Q: What surface of the target, the energy transducer TonB from an unclassified Flavobacterium, does this minibinder cover?

The target's sequence is: MYYNERADIKSEFPGGAEALERFIKENYKNPKTEITGRIHIGFVIEKDRTLSDIKVLGDMDHRAEAIQVLKISPKWTPAKIKNNPVRVVYTLPIAIN

The starting binder is: MSKKKKHKHKHGKKHGKKIVIEFPEEVYDFGPWGGMIEQAIEIFEERLEKMTTKQLRKALKDAKEDLEEAEDPDERRFYRFAIKAVRKELKERQ

Computed backbone of the complex, before any changes:
Amino acid sequence: MYYNERADIKSEFPGGAEALERFIKENYKNPKTEITGRIHIGFVIEKDRTLSDIKVLGDMDHRAEAIQVLKISPKWTPAKIKNNPVRVVYTLPIAIN
Amino acid sequence: MSKKKKHKHKHGKKHGKKIVIEFPEEVYDFGPWGGMIEQAIEIFEERLEKMTTKQLRKALKDAKEDLEEAEDPDERRFYRFAIKAVRKELKERQ
């Protein structure tokens, strides 16, 4: 299993970074917390492009919403090393002002 | 690993009836989540420095509640660190 940034071909949200930002904005409705900083959402992008092993650091109040948002995510494009699909770790930071 | 990082602290060692807990020099968990946890810890520590004592007390309460709720080992590791960091900051302000 690899970090996504280490893959030869990286896994991406369909439509790329701009589409991902729009998806988060539309579906993650409460990015604020009493602890300022970032919530870090980590997950594995599997070879079949499903998302698994979800982790939320920074505030447990956001964990349930983060999981709901990831459950409705479209399948991400597969990450590859030497043209072979691989499992990758992805980190989704959400800024909290 | 091309380079071995060393723990330089002594856990639970008593010296003059004082237990000294040193700040971790680096995350020593080589699992796939170590990097994310390490970044989250750094950002959290930077935020603590900017908090008031009242905010720190609330952060401690919240971190304890989060640890109680967390079942995932990597999430629990972050919240255990968060509690330790807030307690250290509060003690330094006394």

A: It covers a patch of strands and nearby loops, with the target's Gly42 and Leu57 near the middle and charged side chains around the rim. All structures and binding effects here are computed, and none is a laboratory measurement. Each step is compared with the reference, the best design so far.

Q: What does Ala40Asn, in the binder's second helix, do?

A: It gives a poorer predicted binder. Alanine rests against the target's His40 and Leu57. Asparagine keeps those contacts and hydrogen-bonds to His40, but a larger polar group probably fits badly beside the leucine.

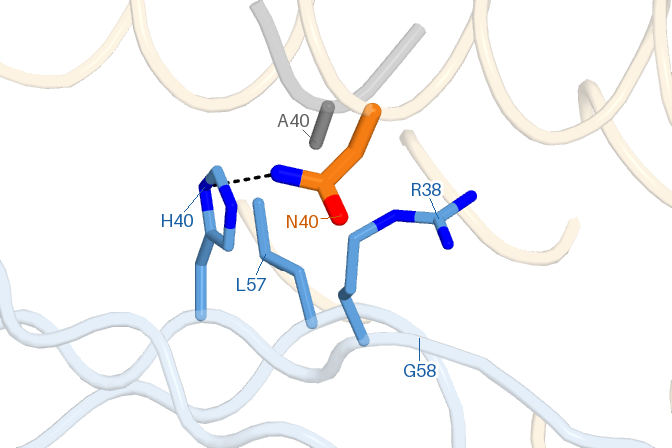
Ala40Asn is shown with the old side chain gray, the new one orange, and target residues including His40 and Leu57 blue. Each close-up shows one of several predicted models, with close polar atoms joined by dashes; a bond that most other predictions lack is treated as absent in the text.

Q: What about Ile37Glu with Arg47Phe, in the same helix?

A: The pair is predicted to be strongly deleterious, and no reliable complex emerges. Ile37 touches the target's Leu57, and Arg47 its Gly37. A charge against leucine could be costly, but the swaps cannot be judged separately.

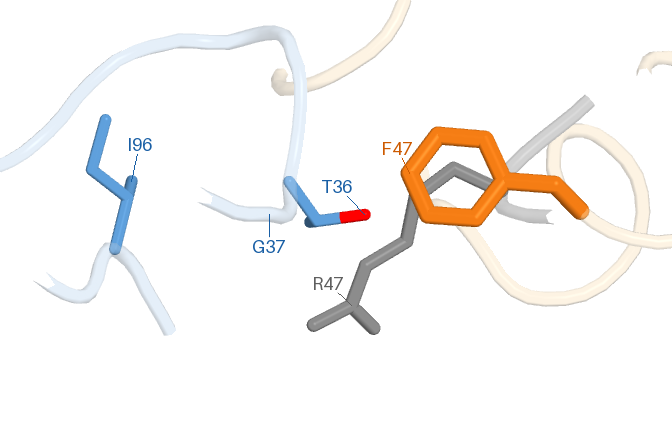
Arg47Phe is overlaid on the earlier pose, near the target's Thr36 and Gly37.

Q: And Glu69Lys, in the third helix?

A: This is a better predicted binder and becomes the reference. Both side chains touch the target's Met60, but glutamate sits near the like-charged Asp61, whereas lysine forms a salt bridge with it. Relieving that repulsion probably helps.

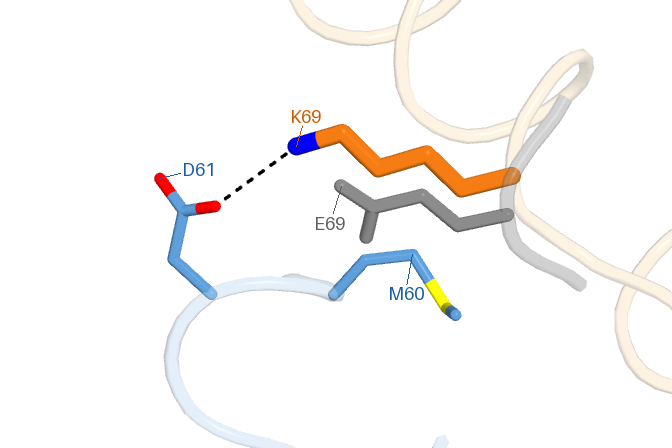
Glu69Lys appears beside the target's Met60 and Asp61.

Q: How does Lys18Val, in the first helix, fare?

A: It is predicted to be neutral, so the reference stands. Neither side chain makes lasting contact with the target.

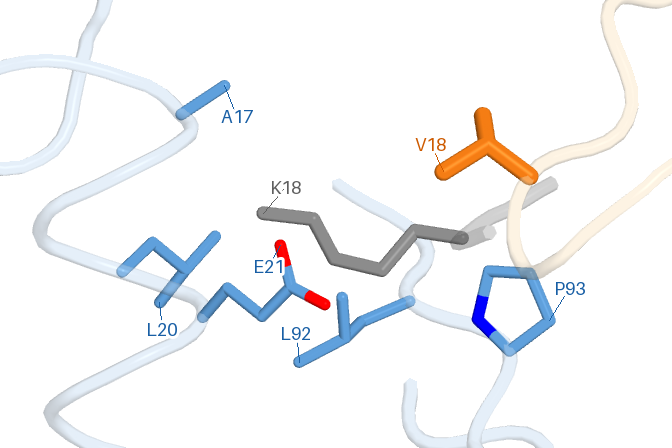
Lys18Val is drawn with target residues including Ala17, Leu20 and Glu21.

Q: What happens with Phe78Thr, in the fourth helix?

A: A far poorer predicted binder results, with no dependable placement on the target. The phenylalanine ring covers the target's Leu57 and Gly58, and small, polar threonine presumably cannot replace it.

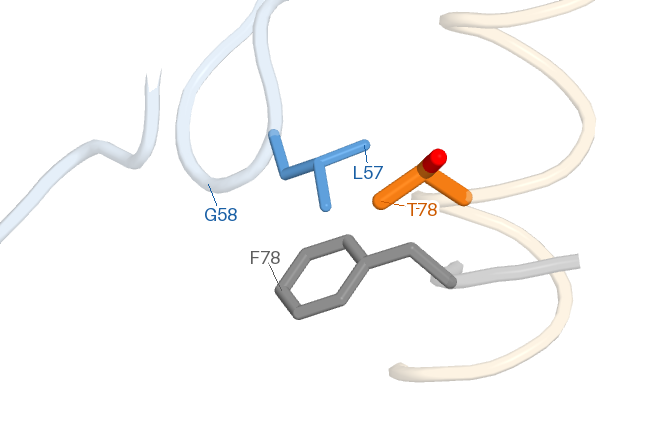
Phe78Thr is superimposed on the earlier pose, by the target's Leu57 and Gly58.

Q: And Phe78Val?

A: That too is predicted to be strongly deleterious. Valine touches the target's Leu57 but no longer reaches Gly58. Hydrophobicity alone seems insufficient: glycine leaves backbone exposed, and a broad ring is suited to covering it.

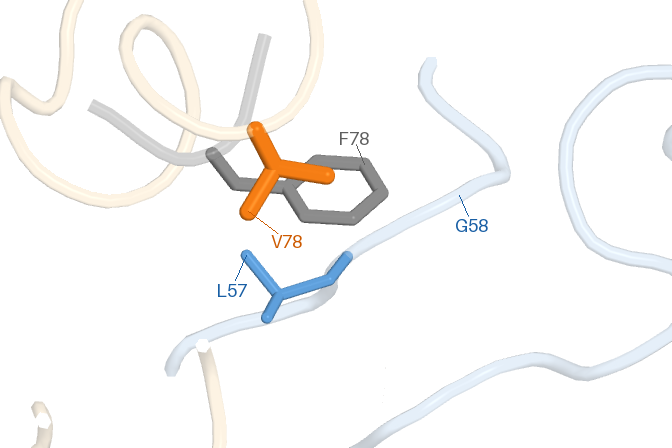
Phe78Val is shown with the target's Leu57 and Gly58.

Q: What comes of Met36Gln, in the second helix, with Tyr79Trp, in the fourth?

A: The variant is a much poorer predicted binder, and its position is uncertain. In the reference, Met36 lies across the target's Gly42, Lys55, Leu57 and Thr91, while Tyr79 touches Met60 and hydrogen-bonds to the backbone of Gly58 and Asp59. Added polarity at one site or bulk at the other could be responsible.

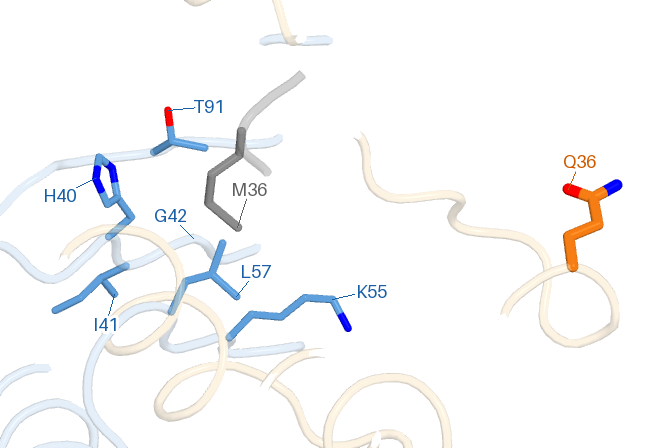
Met36Gln is overlaid on the earlier pose, among target residues including Gly42, Leu57 and Thr91.

Q: What does Tyr79Ile do?

A: It is predicted to be highly deleterious. Tyrosine's hydrogen bonds and packing along the target's Gly58 to Met60 loop disappear, isoleucine finds no stable partner, and the binder shifts. A short, branched side chain may be unable to reach that loop.

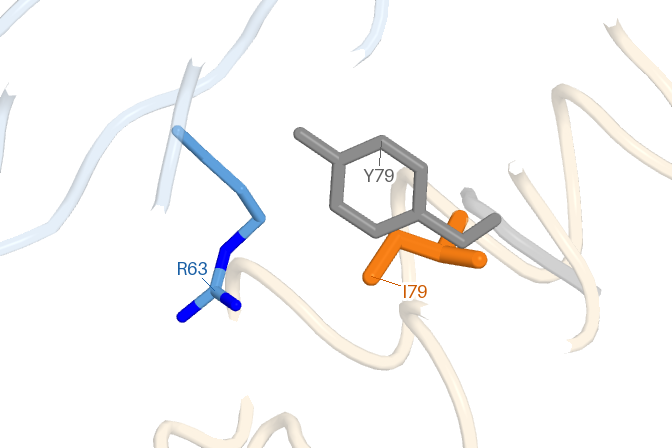
Tyr79Ile is shown near the target's Arg63, with the old binder laid onto the new pose.

Q: How about Arg47Gln with Glu75Leu, in the second and fourth helices?

A: Together they make a far poorer predicted binder, without a trustworthy pose. Arg47 hydrogen-bonds to the backbone of the target's Thr36. Glu75 bonds to the backbone of Val56 and forms a salt bridge with Arg63. Leucine can do neither, though its share of the loss is unknown.

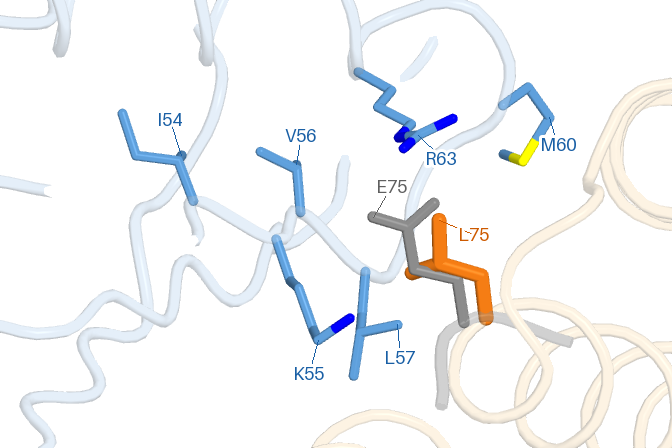
Glu75Leu appears with target residues including Val56, Leu57 and Arg63.

Q: What is the effect of Ile43Asp, in the second helix?

A: It is predicted to be beneficial and is carried forward. Isoleucine merely leans on the target's Arg38. Aspartate adds a salt bridge to it and a hydrogen bond to His40, which suggests that this polar spot prefers an acid. The binder also shifts, and its Ala40 meets the target's Leu57.

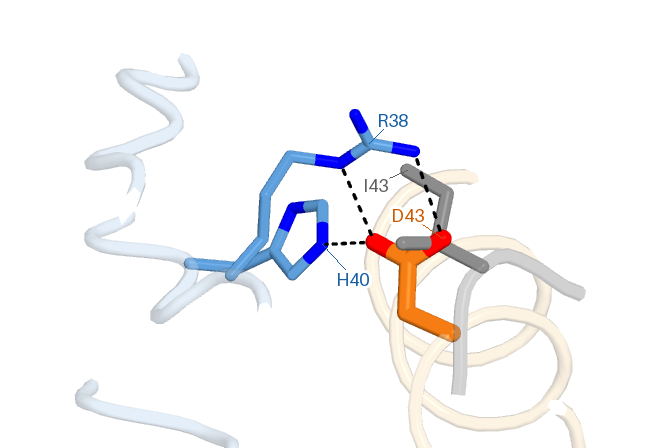
Ile43Asp is drawn beside the target's Arg38 and His40.

Q: And two loop swaps, Phe23Ile and Asp72Glu?

A: They yield a poorer predicted binder. Position 23 loses its contact with the target's Ile81. Glu72 keeps the salt bridge to the target's Lys55 but stops packing against it, and remains near the like-charged Asp53. Either loss might matter.

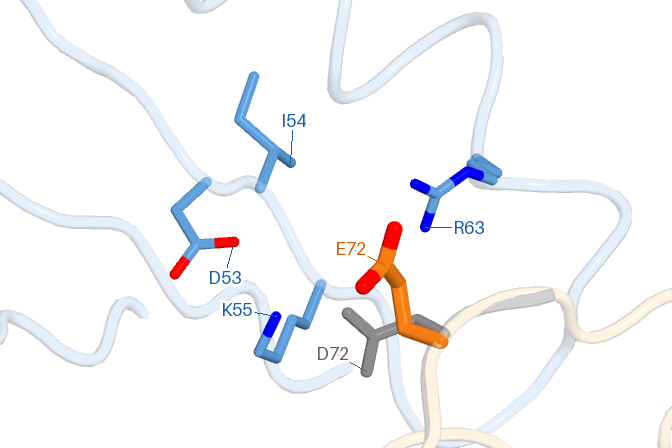
Asp72Glu is shown with target residues including Asp53 and Lys55.

Q: What does Met36Phe do?

A: The swap is predicted to be deleterious. The ring retains methionine's contacts and adds the target's Ile41, but the binder moves. Its Pro32 loses a backbone hydrogen bond to the target's Tyr3, and its Ile37 leaves Leu57. Flexible methionine seems to fit with less disturbance.

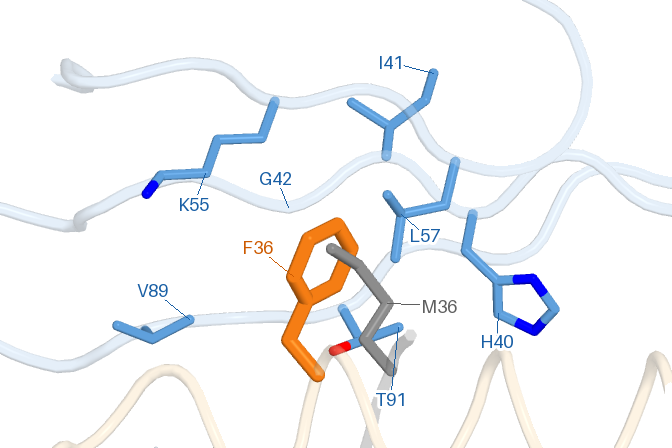
Met36Phe appears among target residues including His40, Ile41, Gly42 and Leu57.

Q: What about Gln39Glu, in the second helix, with Tyr79Phe?

A: This is a better predicted binder, and both swaps enter the reference. Position 39 goes from resting on the target's His40 to grazing it. Phe79 gives up tyrosine's hydrogen bonds but still lies against Asp59 and Met60. The binder's Asp66 loses its unfavorable pairings with the target's Asp59 and Asp61, while Lys69 loses its salt bridge. Neither swap can take sole credit, but the hydroxyl appears dispensable here.

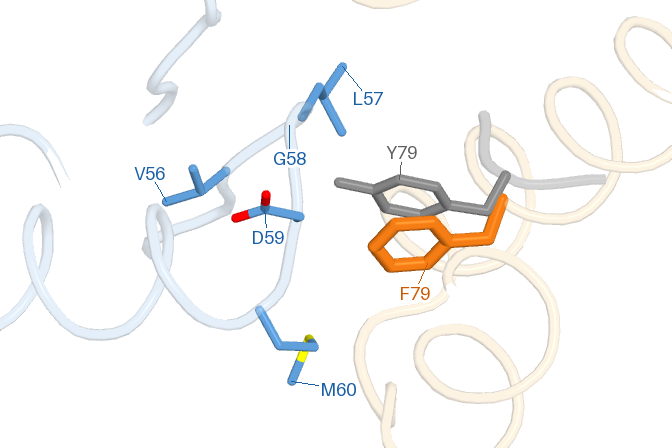
Tyr79Phe is drawn with target residues including Gly58, Asp59 and Met60.

Q: And Asp66His with Asp74Glu, in the third and fourth helices?

A: The combination is predicted to be deleterious. His66 gains a hydrogen bond to the backbone of the target's Met60 but leaves Asp59, and Glu74 preserves the salt bridge to Lys55. The binder's Arg47 and Lys69 lose contact with Thr36 and Met60, respectively. The contacts point to no single cause.

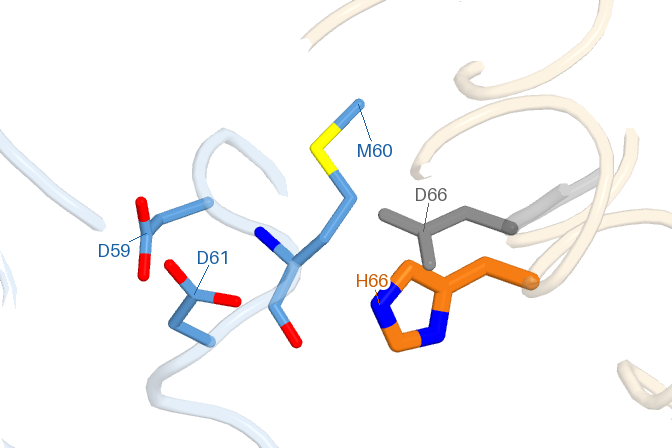
Asp66His is shown by the target's Asp59, Met60 and Asp61.

Q: How does Phe78Tyr fare?

A: It is a poorer predicted binder. Either ring covers the target's Leu57 and Gly58, so local contacts do not explain the difference. The hydroxyl may be awkward to accommodate.

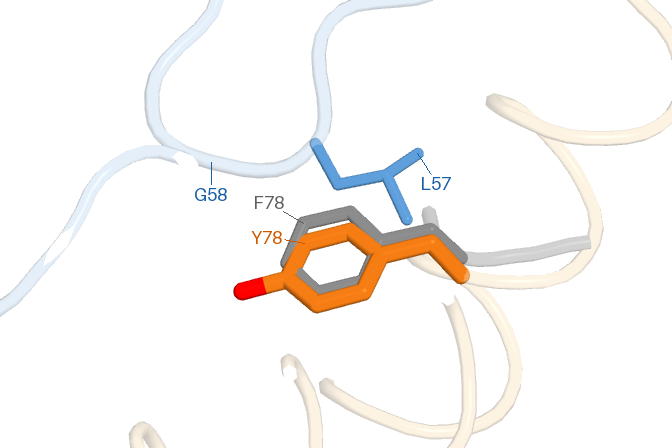
Phe78Tyr appears beside the target's Leu57 and Gly58.

Q: What happens with Arg47Met?

A: The swap is predicted to be beneficial and joins the reference. Methionine keeps arginine's packing against the target's Ile35 and Thr36 while dropping its hydrogen bonds to the backbone of Thr36 and Arg38. The binder's Met51 also reaches the target's Glu34. An uncharged, flexible chain may be cheaper to bury here.

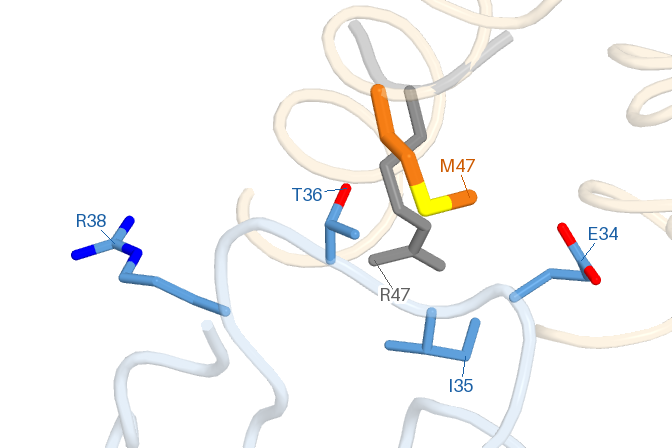
Arg47Met is drawn with the target's Glu34, Ile35, Thr36 and Arg38.

Q: What about Met36Phe together with Lys58Leu, in the third helix?

A: The result is a much poorer predicted binder. Phe36 adds contacts with the target's Tyr3, Ile41 and Lys55, but the binder again shifts and Ile37 leaves the target's Leu57. Position 58 trades the target's Glu34 for Ile35, removing a positive charge near an acid. Since the reference has changed, the larger loss cannot be pinned on leucine.

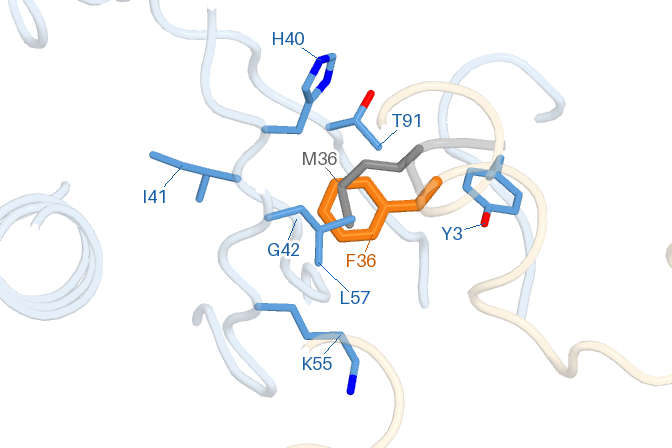
Met36Phe is shown among target residues including Tyr3, Ile41 and Leu57.

Q: And Gly35Glu, in the second helix?

A: It is predicted to be neutral and is not kept. Neither residue engages the target consistently.

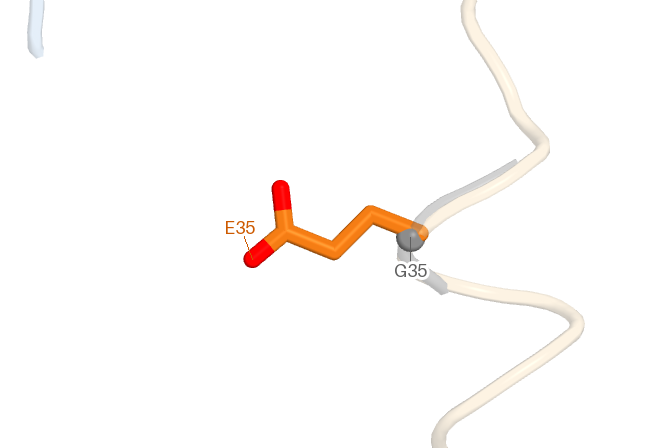
Gly35Glu is shown with no target residue close enough to draw.

Q: Which design is best overall?

A: The one carrying Gln39Glu, Ile43Asp, Arg47Met, Glu69Lys and Tyr79Phe. It is a far better predicted binder than the start, with a confidently modelled interface.

Its sequence is: MSKKKKHKHKHGKKHGKKIVIEFPEEVYDFGPWGGMIEEAIEDFEEMLEKMTTKQLRKALKDAKEDLEKAEDPDERRFFRFAIKAVRKELKERQ

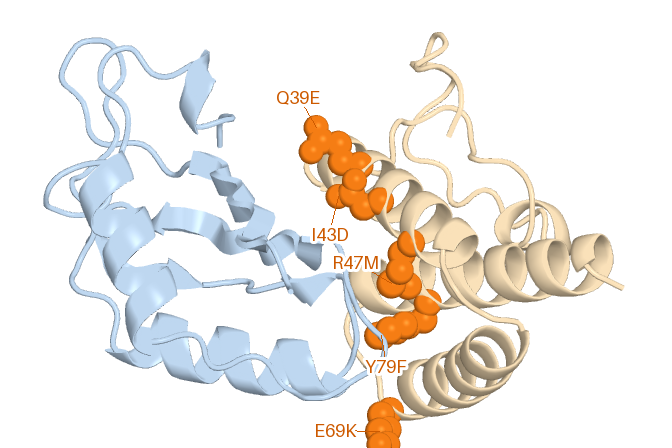
The final complex has the target in pale blue, the binder in pale orange, and side chains that differ from the start as orange spheres.

Q: What does this target want from a binder?

A: The predictions favor a snug hydrophobic center: the binder's Met36, Ile37, small Ala40 and Phe78 around the target's Leu57, with Phe79 against Met60 and Met47 against Ile35 and Thr36. Trp33 covers the target's Gly42 to Val44 strand, though no step tests it.

At the rim, they favor an acid at binder position 43, facing the target's Arg38 and His40, and lysine over glutamate at 69, although its salt bridge does not persist. The binder's Asp72, Asp74 and Glu75 pair with the target's Lys55 and Arg63, but none is swapped alone.

They disfavor short side chains in place of the rings at 78 and 79, a hydroxyl at 78, phenylalanine at 36 and asparagine at 40. An extra contact or hydrogen bond does not by itself make a better predicted binder.